Side-chain changes in an antibody Fv designed against YjjP

The target was the inner membrane protein YjjP from Gammaproteobacteria, or possibly one domain of it.

Target sequence: MMMEQAYQRGVTRACVQTALLLLQHGAESTVVVQMAQRLGIALGVESVECALTANAVVITTLSNQHCITTVRKIPIKASICKW

Starting Fv, with each chain numbered sequentially: VH: EVQLVQSGAEVKKPGASVKVSCKASGYTFTLYWMYWVRQAPGQGLEWIGEINPQYGNGNFNEKFKSRATLTVDTSTSTAYLELSSLRSEDTAVYYCARMHRYSYWGQGTLVTVSS VL: DIQMTQSPSSLSASVGDRVTITCKASQNILGALAWFQQKPGKAPKGLIYSASRLASGVPSRFSGSGSGTDFTLTISSLQPEDFATYYCQQSLGLPITFGQGTKVEIK

A model of the two together, with the target as the first chain:
Amino acid sequence: MMMEQAYQRGVTRACVQTALLLLQHGAESTVVVQMAQRLGIALGVESVECALTANAVVITTLSNQHCITTVRKIPIKASICKW
Amino acid sequence: EVQLVQSGAEVKKPGASVKVSCKASGYTFTLYWMYWVRQAPGQGLEWIGEINPQYGNGNFNEKFKSRATLTVDTSTSTAYLELSSLRSEDTAVYYCARMHRYSYWGQGTLVTVSS
Amino acid sequence: DIQMTQSPSSLSASVGDRVTITCKASQNILGALAWFQQKPGKAPKGLIYSASRLASGVPSRFSGSGSGTDFTLTISSLQPEDFATYYCQQSLGLPITFGQGTKVEIK
């Protein structure tokens, strides 16, 4: 159980990191969501939910009836109002 | 129990369309992606595409992009594959599947395209 | 497209033999590899997902290993019901692609 959850947590983090990289490279939000979902499923989780907000990426993976959620802030390259 | 039950065999002429249904039961239909795979007689497996029933989005094999449509009806928990402009090389058994840890496959639908 | 090449294309073995099937990807697919068993007239059945993880209800004589580009399916002690064709599948890149299959015949 702990080994399976640790693996699932690693996959969830990889999905979030991939989503952040795609956003930083200007990918469209639909591409970001699809790629994060495909990555998680390819690595063996049963489903992936990905939500993009103005300032955060939220990813939840489902595997073996267990959900793991990771949230990361989208880095801000400049001040809010282009200060 | 999880079941994927597909529509029956079809015989079509070249240029026609076919629509295969896959009715799911025993699980929350919207939580899991649905995959479509085909197998020509005596041949290996070929991925057609995939669809997320929650949002209706998915991906297609470029080979089929202009001819294949994947849809879902969440009210009936049914996925659909429609393939248009049929050719003789489209003769195959078509499967719907929910994969990974739990491998659930439909029974297959034979589509025969002949003049 | 990521090409998946299986070896051998077919093999014959006796009950109790250790059987090894390999699958090579044309580029790095990490661990996004699955193995399927298919008997004549039946839908495929999932054996292994994520390169090495056993699918639910699959006998423990089946195991998978590998990462990156080189993967192996092993049947530790072949049983009569293991007569089938075996396929590997990568799911990291689009399109999802399968190996050409390996037919295992029981002597």

All structures and effects on binding were predicted by computer, and none was measured.

The first step changed light Ser91 to Tyr in CDR-L3, and the variant was predicted to bind more weakly than the starting design, which remained the incumbent. Ser91 had hydrogen-bonded through its backbone to Arg38 on a target helix. The variant could not be placed with confidence, perhaps because the large ring crowded this close approach.

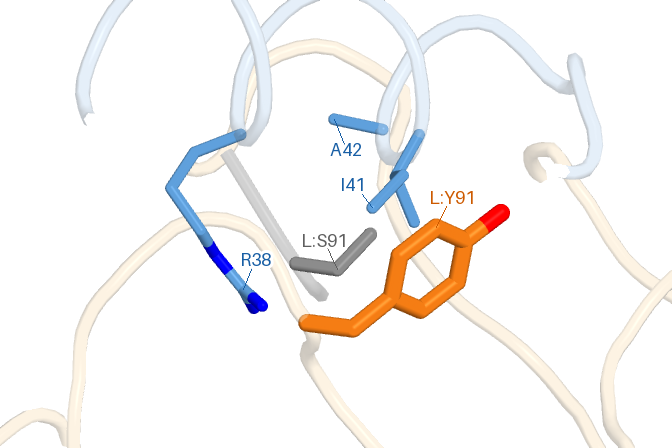
Light Ser91 (gray) to Tyr (orange), with target Arg38, Ile41 and Ala42 in blue. The close-ups each come from a single predicted structure, whose polar contacts are dashed; only those that persist from model to model count as bonds in the text.

Heavy Tyr35 to Trp in CDR-H1 and heavy Asn59 to Tyr in CDR-H2 were made together, and predicted binding weakened. Tyr35 had grazed target Ile41, and Asn59 had grazed target Gln34 and Arg38. Both replacements added bulk beside the helix, but without a reliable pose neither could be singled out.

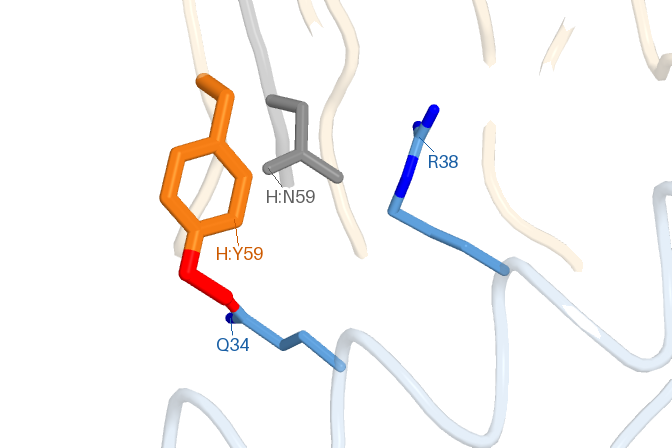
Heavy Asn59 to Tyr, with target Gln34 and Arg38.

With heavy Tyr55 changed to Gln in CDR-H2, the Fv was expected to bind more weakly. The tyrosine had hydrogen-bonded to Glu49 on a target strand. Glutamine can also donate such bonds but is shorter and more flexible, and may not have held this one. Its pose was uncertain.

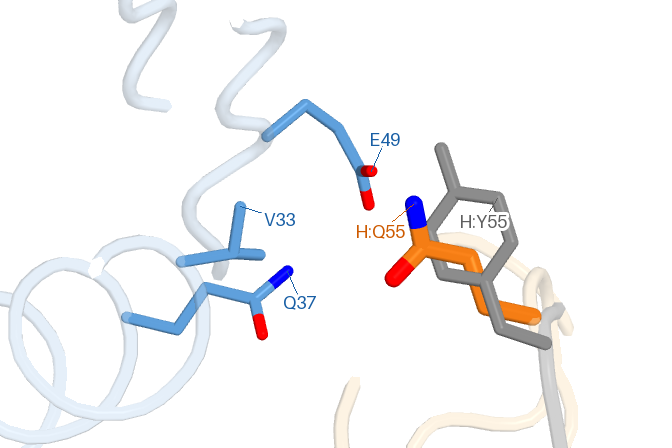
Heavy Tyr55 to Gln, with target Val33, Gln37 and Glu49.

Changing light Arg53 to His in CDR-L2 left predicted binding about the same, and the incumbent was kept. The arginine's salt bridge with target Glu4 gave way to a faint contact with target Met3, and heavy Arg101 also lost its bridge to Glu4. The contacts did not explain why these losses cost so little.

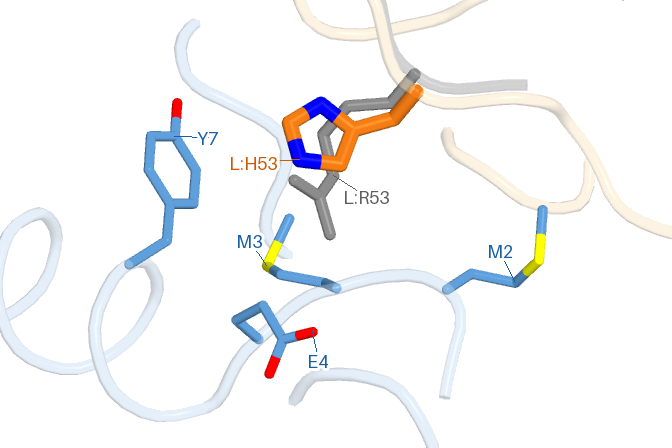
Light Arg53 to His, with target Met2, Met3, Glu4 and Tyr7.

Light Gly31 to Ser, in CDR-L1, was predicted to bind about as tightly as the incumbent and was not adopted. Glycine had brushed target Ala42 and Leu43, whereas serine brushed only Leu43. There seemed to be room for a small side chain, though serine gained nothing from it.

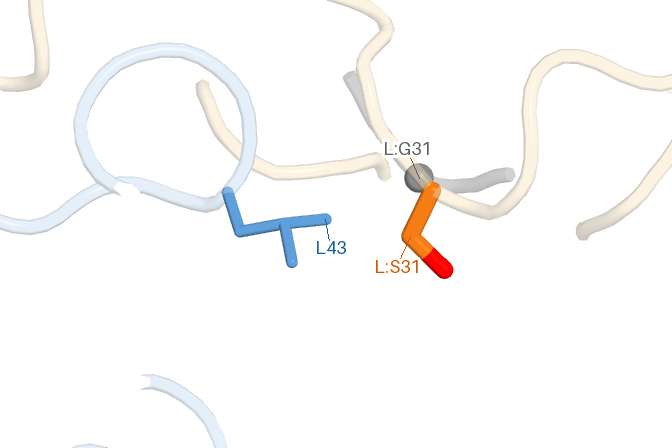
Light Gly31 to Ser, with target Leu43.

The neighboring change, light Ala32 to Glu, gave a design predicted to bind more weakly. Alanine had rested against target Ala42, in a largely nonpolar stretch of helix. No dependable pose emerged for glutamate, whose charge would probably be costly to bury there.

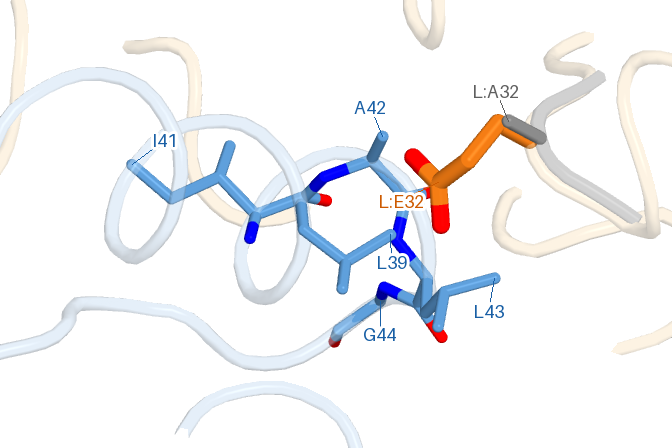
Light Ala32 to Glu, overlaid on the earlier pose, with target Leu39, Ile41, Ala42 and Leu43.

When heavy Glu50 in CDR-H2 was changed to Asp, modelled binding weakened. Glu50 had formed a salt bridge with target Arg38, and the variant's placement was uncertain. Aspartate keeps the charge but is one carbon shorter, which suggested that reach mattered.

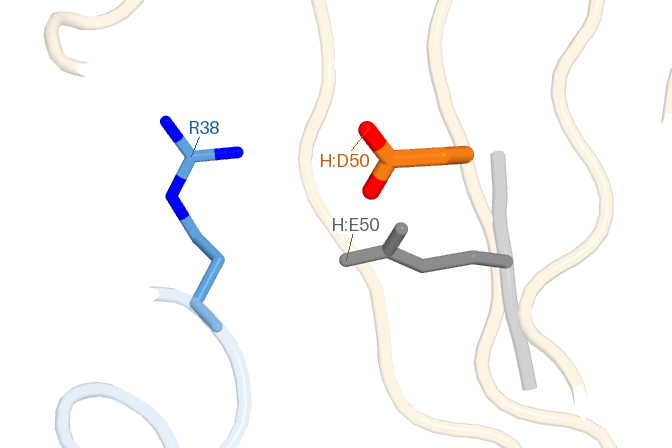
Heavy Glu50 to Asp, with target Arg38.

The next step combined heavy Leu31 to Asn in CDR-H1 with light Leu92 to Glu in CDR-L3, and was predicted to bind more weakly. Leu31 had only skimmed target Ser47, while the backbone of Leu92 had hydrogen-bonded to target Arg38. An added acid near that arginine might have seemed helpful, but the pair yielded no convincing complex, and their effects could not be separated.

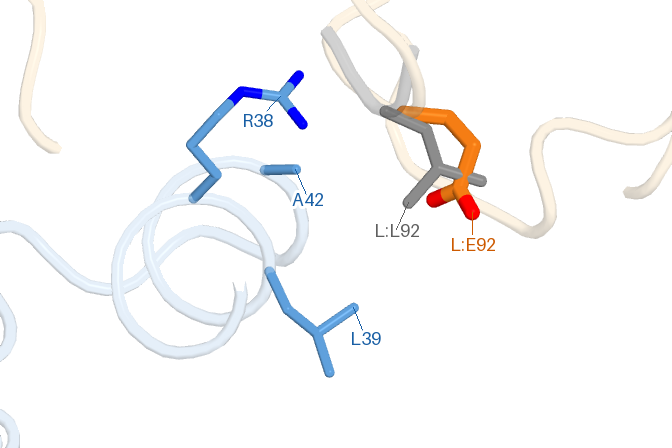
Light Leu92 to Glu, overlaid on the earlier pose, with target Arg38, Leu39 and Ala42.

Light Leu92 to His, made alone, also lowered predicted affinity. Histidine could in principle make the same backbone bond to target Arg38, yet no settled pose was found. Both replacements tried here were polar, so leucine may have helped position the loop beside the helix.

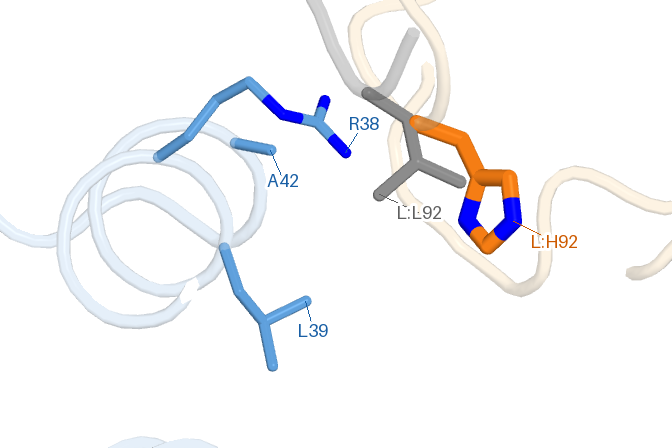
Light Leu92 to His, with target Arg38, Leu39 and Ala42.

A variant carrying heavy Tyr35 to Asp was expected to bind more weakly, so the starting design still stood. Tyrosine had made only marginal contact with target Ile41, but aspartate left the complex poorly defined. A short, charged side chain probably suited this nonpolar neighbor badly, or gave less support to the surrounding loops.

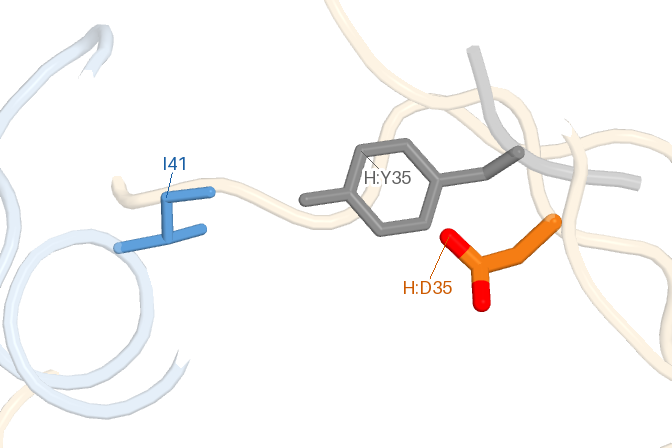
Heavy Tyr35 to Asp, with target Ile41.

Light Ala32 to Val was predicted to bind far more tightly and became the incumbent. Where alanine had packed on target Ala42 alone, valine lightly touched Leu39, Ala42 and Leu43. Elsewhere, heavy Trp33 gained packing on target Arg38, heavy Asn59 a hydrogen bond to Gln34, and heavy His100 packing on Ala42. Heavy Arg101 lost its salt bridge with target Glu4, and light Ser50 its bond to the backbone of target Leu43. Unlike glutamate, valine matched the nonpolar surface, and it may have reseated the Fv along the helix.

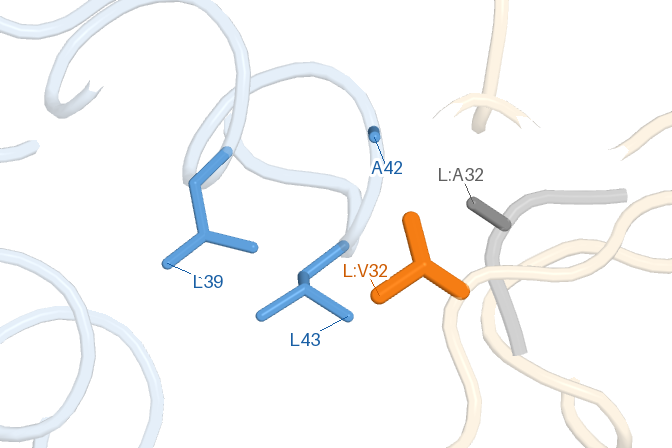
Light Ala32 to Val, with target Leu39, Ala42 and Leu43.

On this background, light Arg53 to Trp was predicted to bind far more weakly. The arginine now packed on target Tyr7 as well as pairing with Glu4. Tryptophan offered a broad packing surface but no charge, and its pose could not be established.

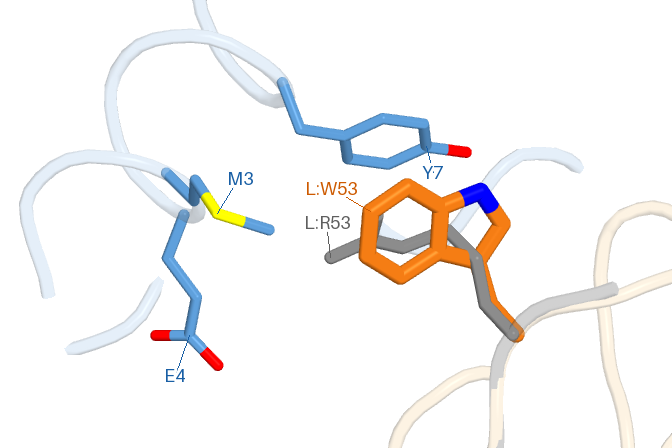
Light Arg53 to Trp, with target Met3, Glu4 and Tyr7.

Heavy Asn52 to Arg in CDR-H2, paired with light Tyr49 to Val in the framework, caused a large fall in predicted affinity. Asn52 had been at the fringe of target Gln37, while Tyr49 had lain against target Leu43 and Gly44. No reliable complex was obtained. Crowding by the arginine, loss of the ring's packing, or both could have been responsible.

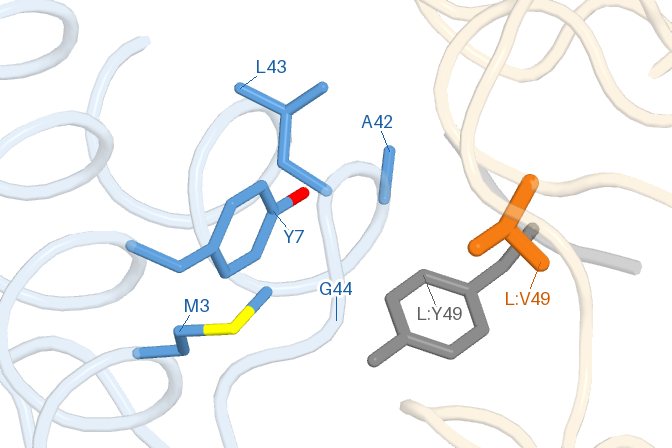
Light Tyr49 to Val, with target Met3, Tyr7, Ala42, Leu43 and Gly44.

Predicted binding was essentially unchanged by light Ile96 to Pro in CDR-L3, and the change was not kept. Both residues made only glancing contact with target Arg38. Heavy Asn59 lost its hydrogen bond to target Gln34, suggesting that this bond contributed little by itself.

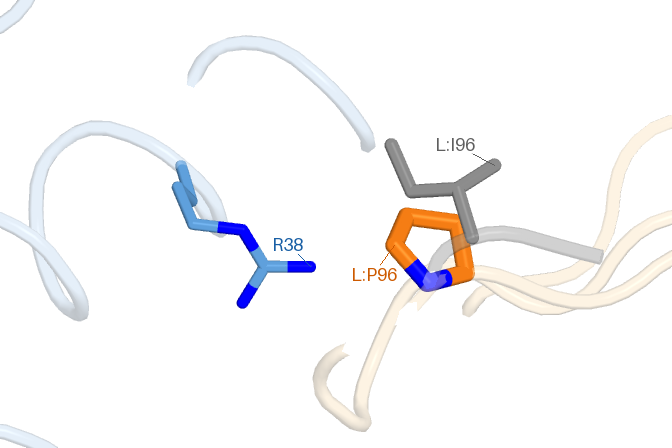
Light Ile96 to Pro, with target Arg38.

With light Arg53 changed to Val, the design was expected to bind much more weakly and could not be positioned reliably. Short and uncharged, valine could not replace the salt bridge with target Glu4 and was unlikely to cover Tyr7 as arginine had.

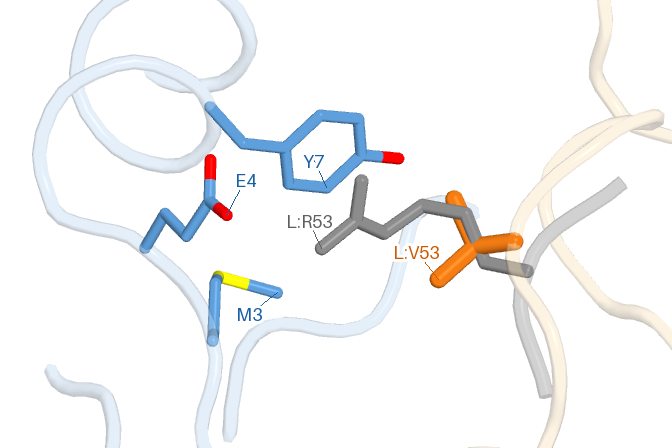
Light Arg53 to Val, with target Met3, Glu4 and Tyr7.

Light Arg53 to Ser was likewise predicted to bind far more weakly, again with an unresolved pose. A small polar group was evidently no substitute for the contacts with target Glu4 and Tyr7. Histidine had been tolerated before light Val32 was introduced, so either the dependence on arginine arose with that change or histidine was an exception.

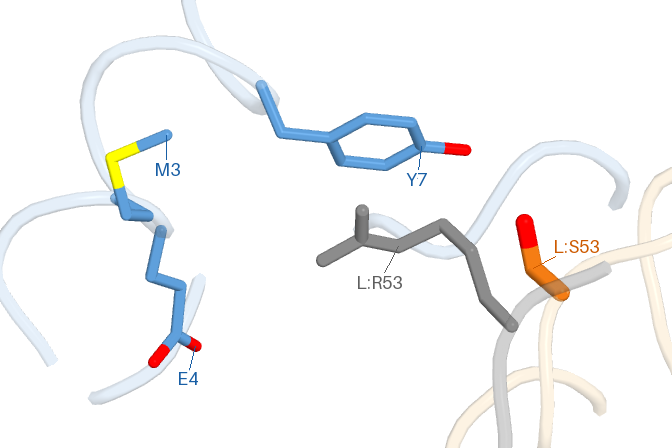
Light Arg53 to Ser, with target Met3, Glu4 and Tyr7.

Heavy Tyr55 to Asp and light Gly31 to Thr together gave a design predicted to bind more tightly, and both were carried forward. Tyr55 by now only grazed target Glu49, which may have made it more dispensable than when glutamine was tried. Asp55 made no persistent target contact, and Thr31 brushed target Leu43 as glycine had. These contacts did not account for the gain, and neither change could be credited alone.

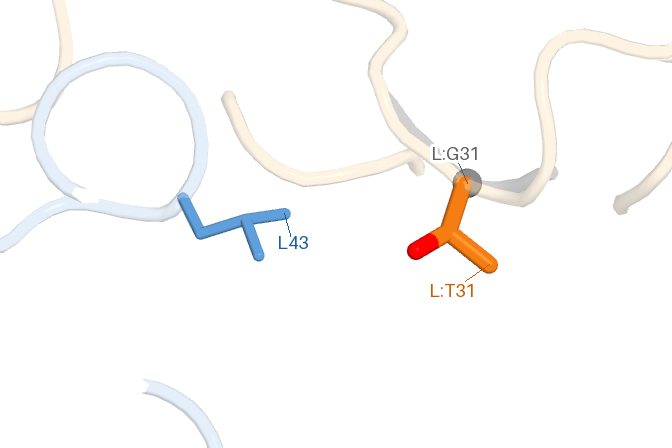
Light Gly31 to Thr, with target Leu43.

Changing light Ser56 to Pro in CDR-L2 tightened predicted binding and produced a new incumbent. Serine had made no lasting contact, whereas proline lightly touched target Met1. Heavy Tyr102 gained a hydrogen bond to the Met1 backbone, while heavy Glu50 lost packing on target Arg38 but kept its salt bridge. The rigid, nonpolar ring may have helped settle the target's N-terminus against the Fv.

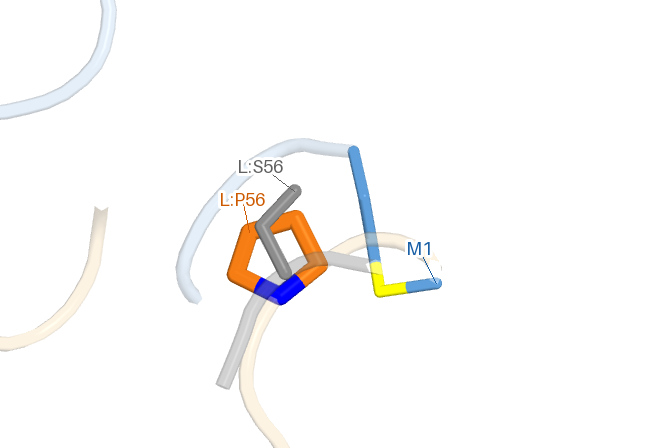
Light Ser56 to Pro, with target Met1.

The best design thus carried heavy Asp55 and light Thr31, Val32 and Pro56. It was predicted to bind far more tightly than the starting Fv, although its modelled interface was only moderately certain.

Final sequence: VH: EVQLVQSGAEVKKPGASVKVSCKASGYTFTLYWMYWVRQAPGQGLEWIGEINPQDGNGNFNEKFKSRATLTVDTSTSTAYLELSSLRSEDTAVYYCARMHRYSYWGQGTLVTVSS VL: DIQMTQSPSSLSASVGDRVTITCKASQNILTVLAWFQQKPGKAPKGLIYSASRLAPGVPSRFSGSGSGTDFTLTISSLQPEDFATYYCQQSLGLPITFGQGTKVEIK

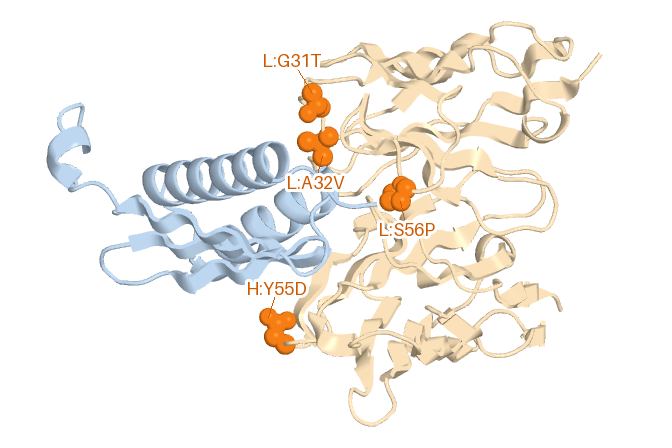
The final complex, with the target pale blue, the Fv pale orange and the changed side chains as orange spheres.

The predictions favored a binder built around the target helix from Gln34 to Leu43. Target Arg38 was best met by an acid with the reach of heavy Glu50, a backbone hydrogen bond from light Ser91, and packing from heavy Trp33 and light Leu94. Trp33 also covered target Gln34, Gln37 and Ile41. The nonpolar end of the helix favored a compact hydrophobic residue at light 32, where valine gave the largest gain, with heavy His100 on target Ala42 and light Tyr49 on target Leu43 and Gly44.

Beyond the helix, the predictions favored the long, positive side chain of light Arg53 against target Glu4 and Tyr7, with light Ser50 hydrogen-bonding to Tyr7. Proline was preferred at light 56, beside target Met1. Heavy Arg101 and Tyr102 hydrogen-bonded to the target's Met1 backbone and Asn64, and heavy Tyr32 and Tyr102 packed on target Glu46, though none of these three residues was varied. The predictions argued against acids at light 32 or heavy 35, a shorter acid at heavy 50, a bulky ring at light 91, histidine at light 92 and, with Val32 in place, giving up light Arg53.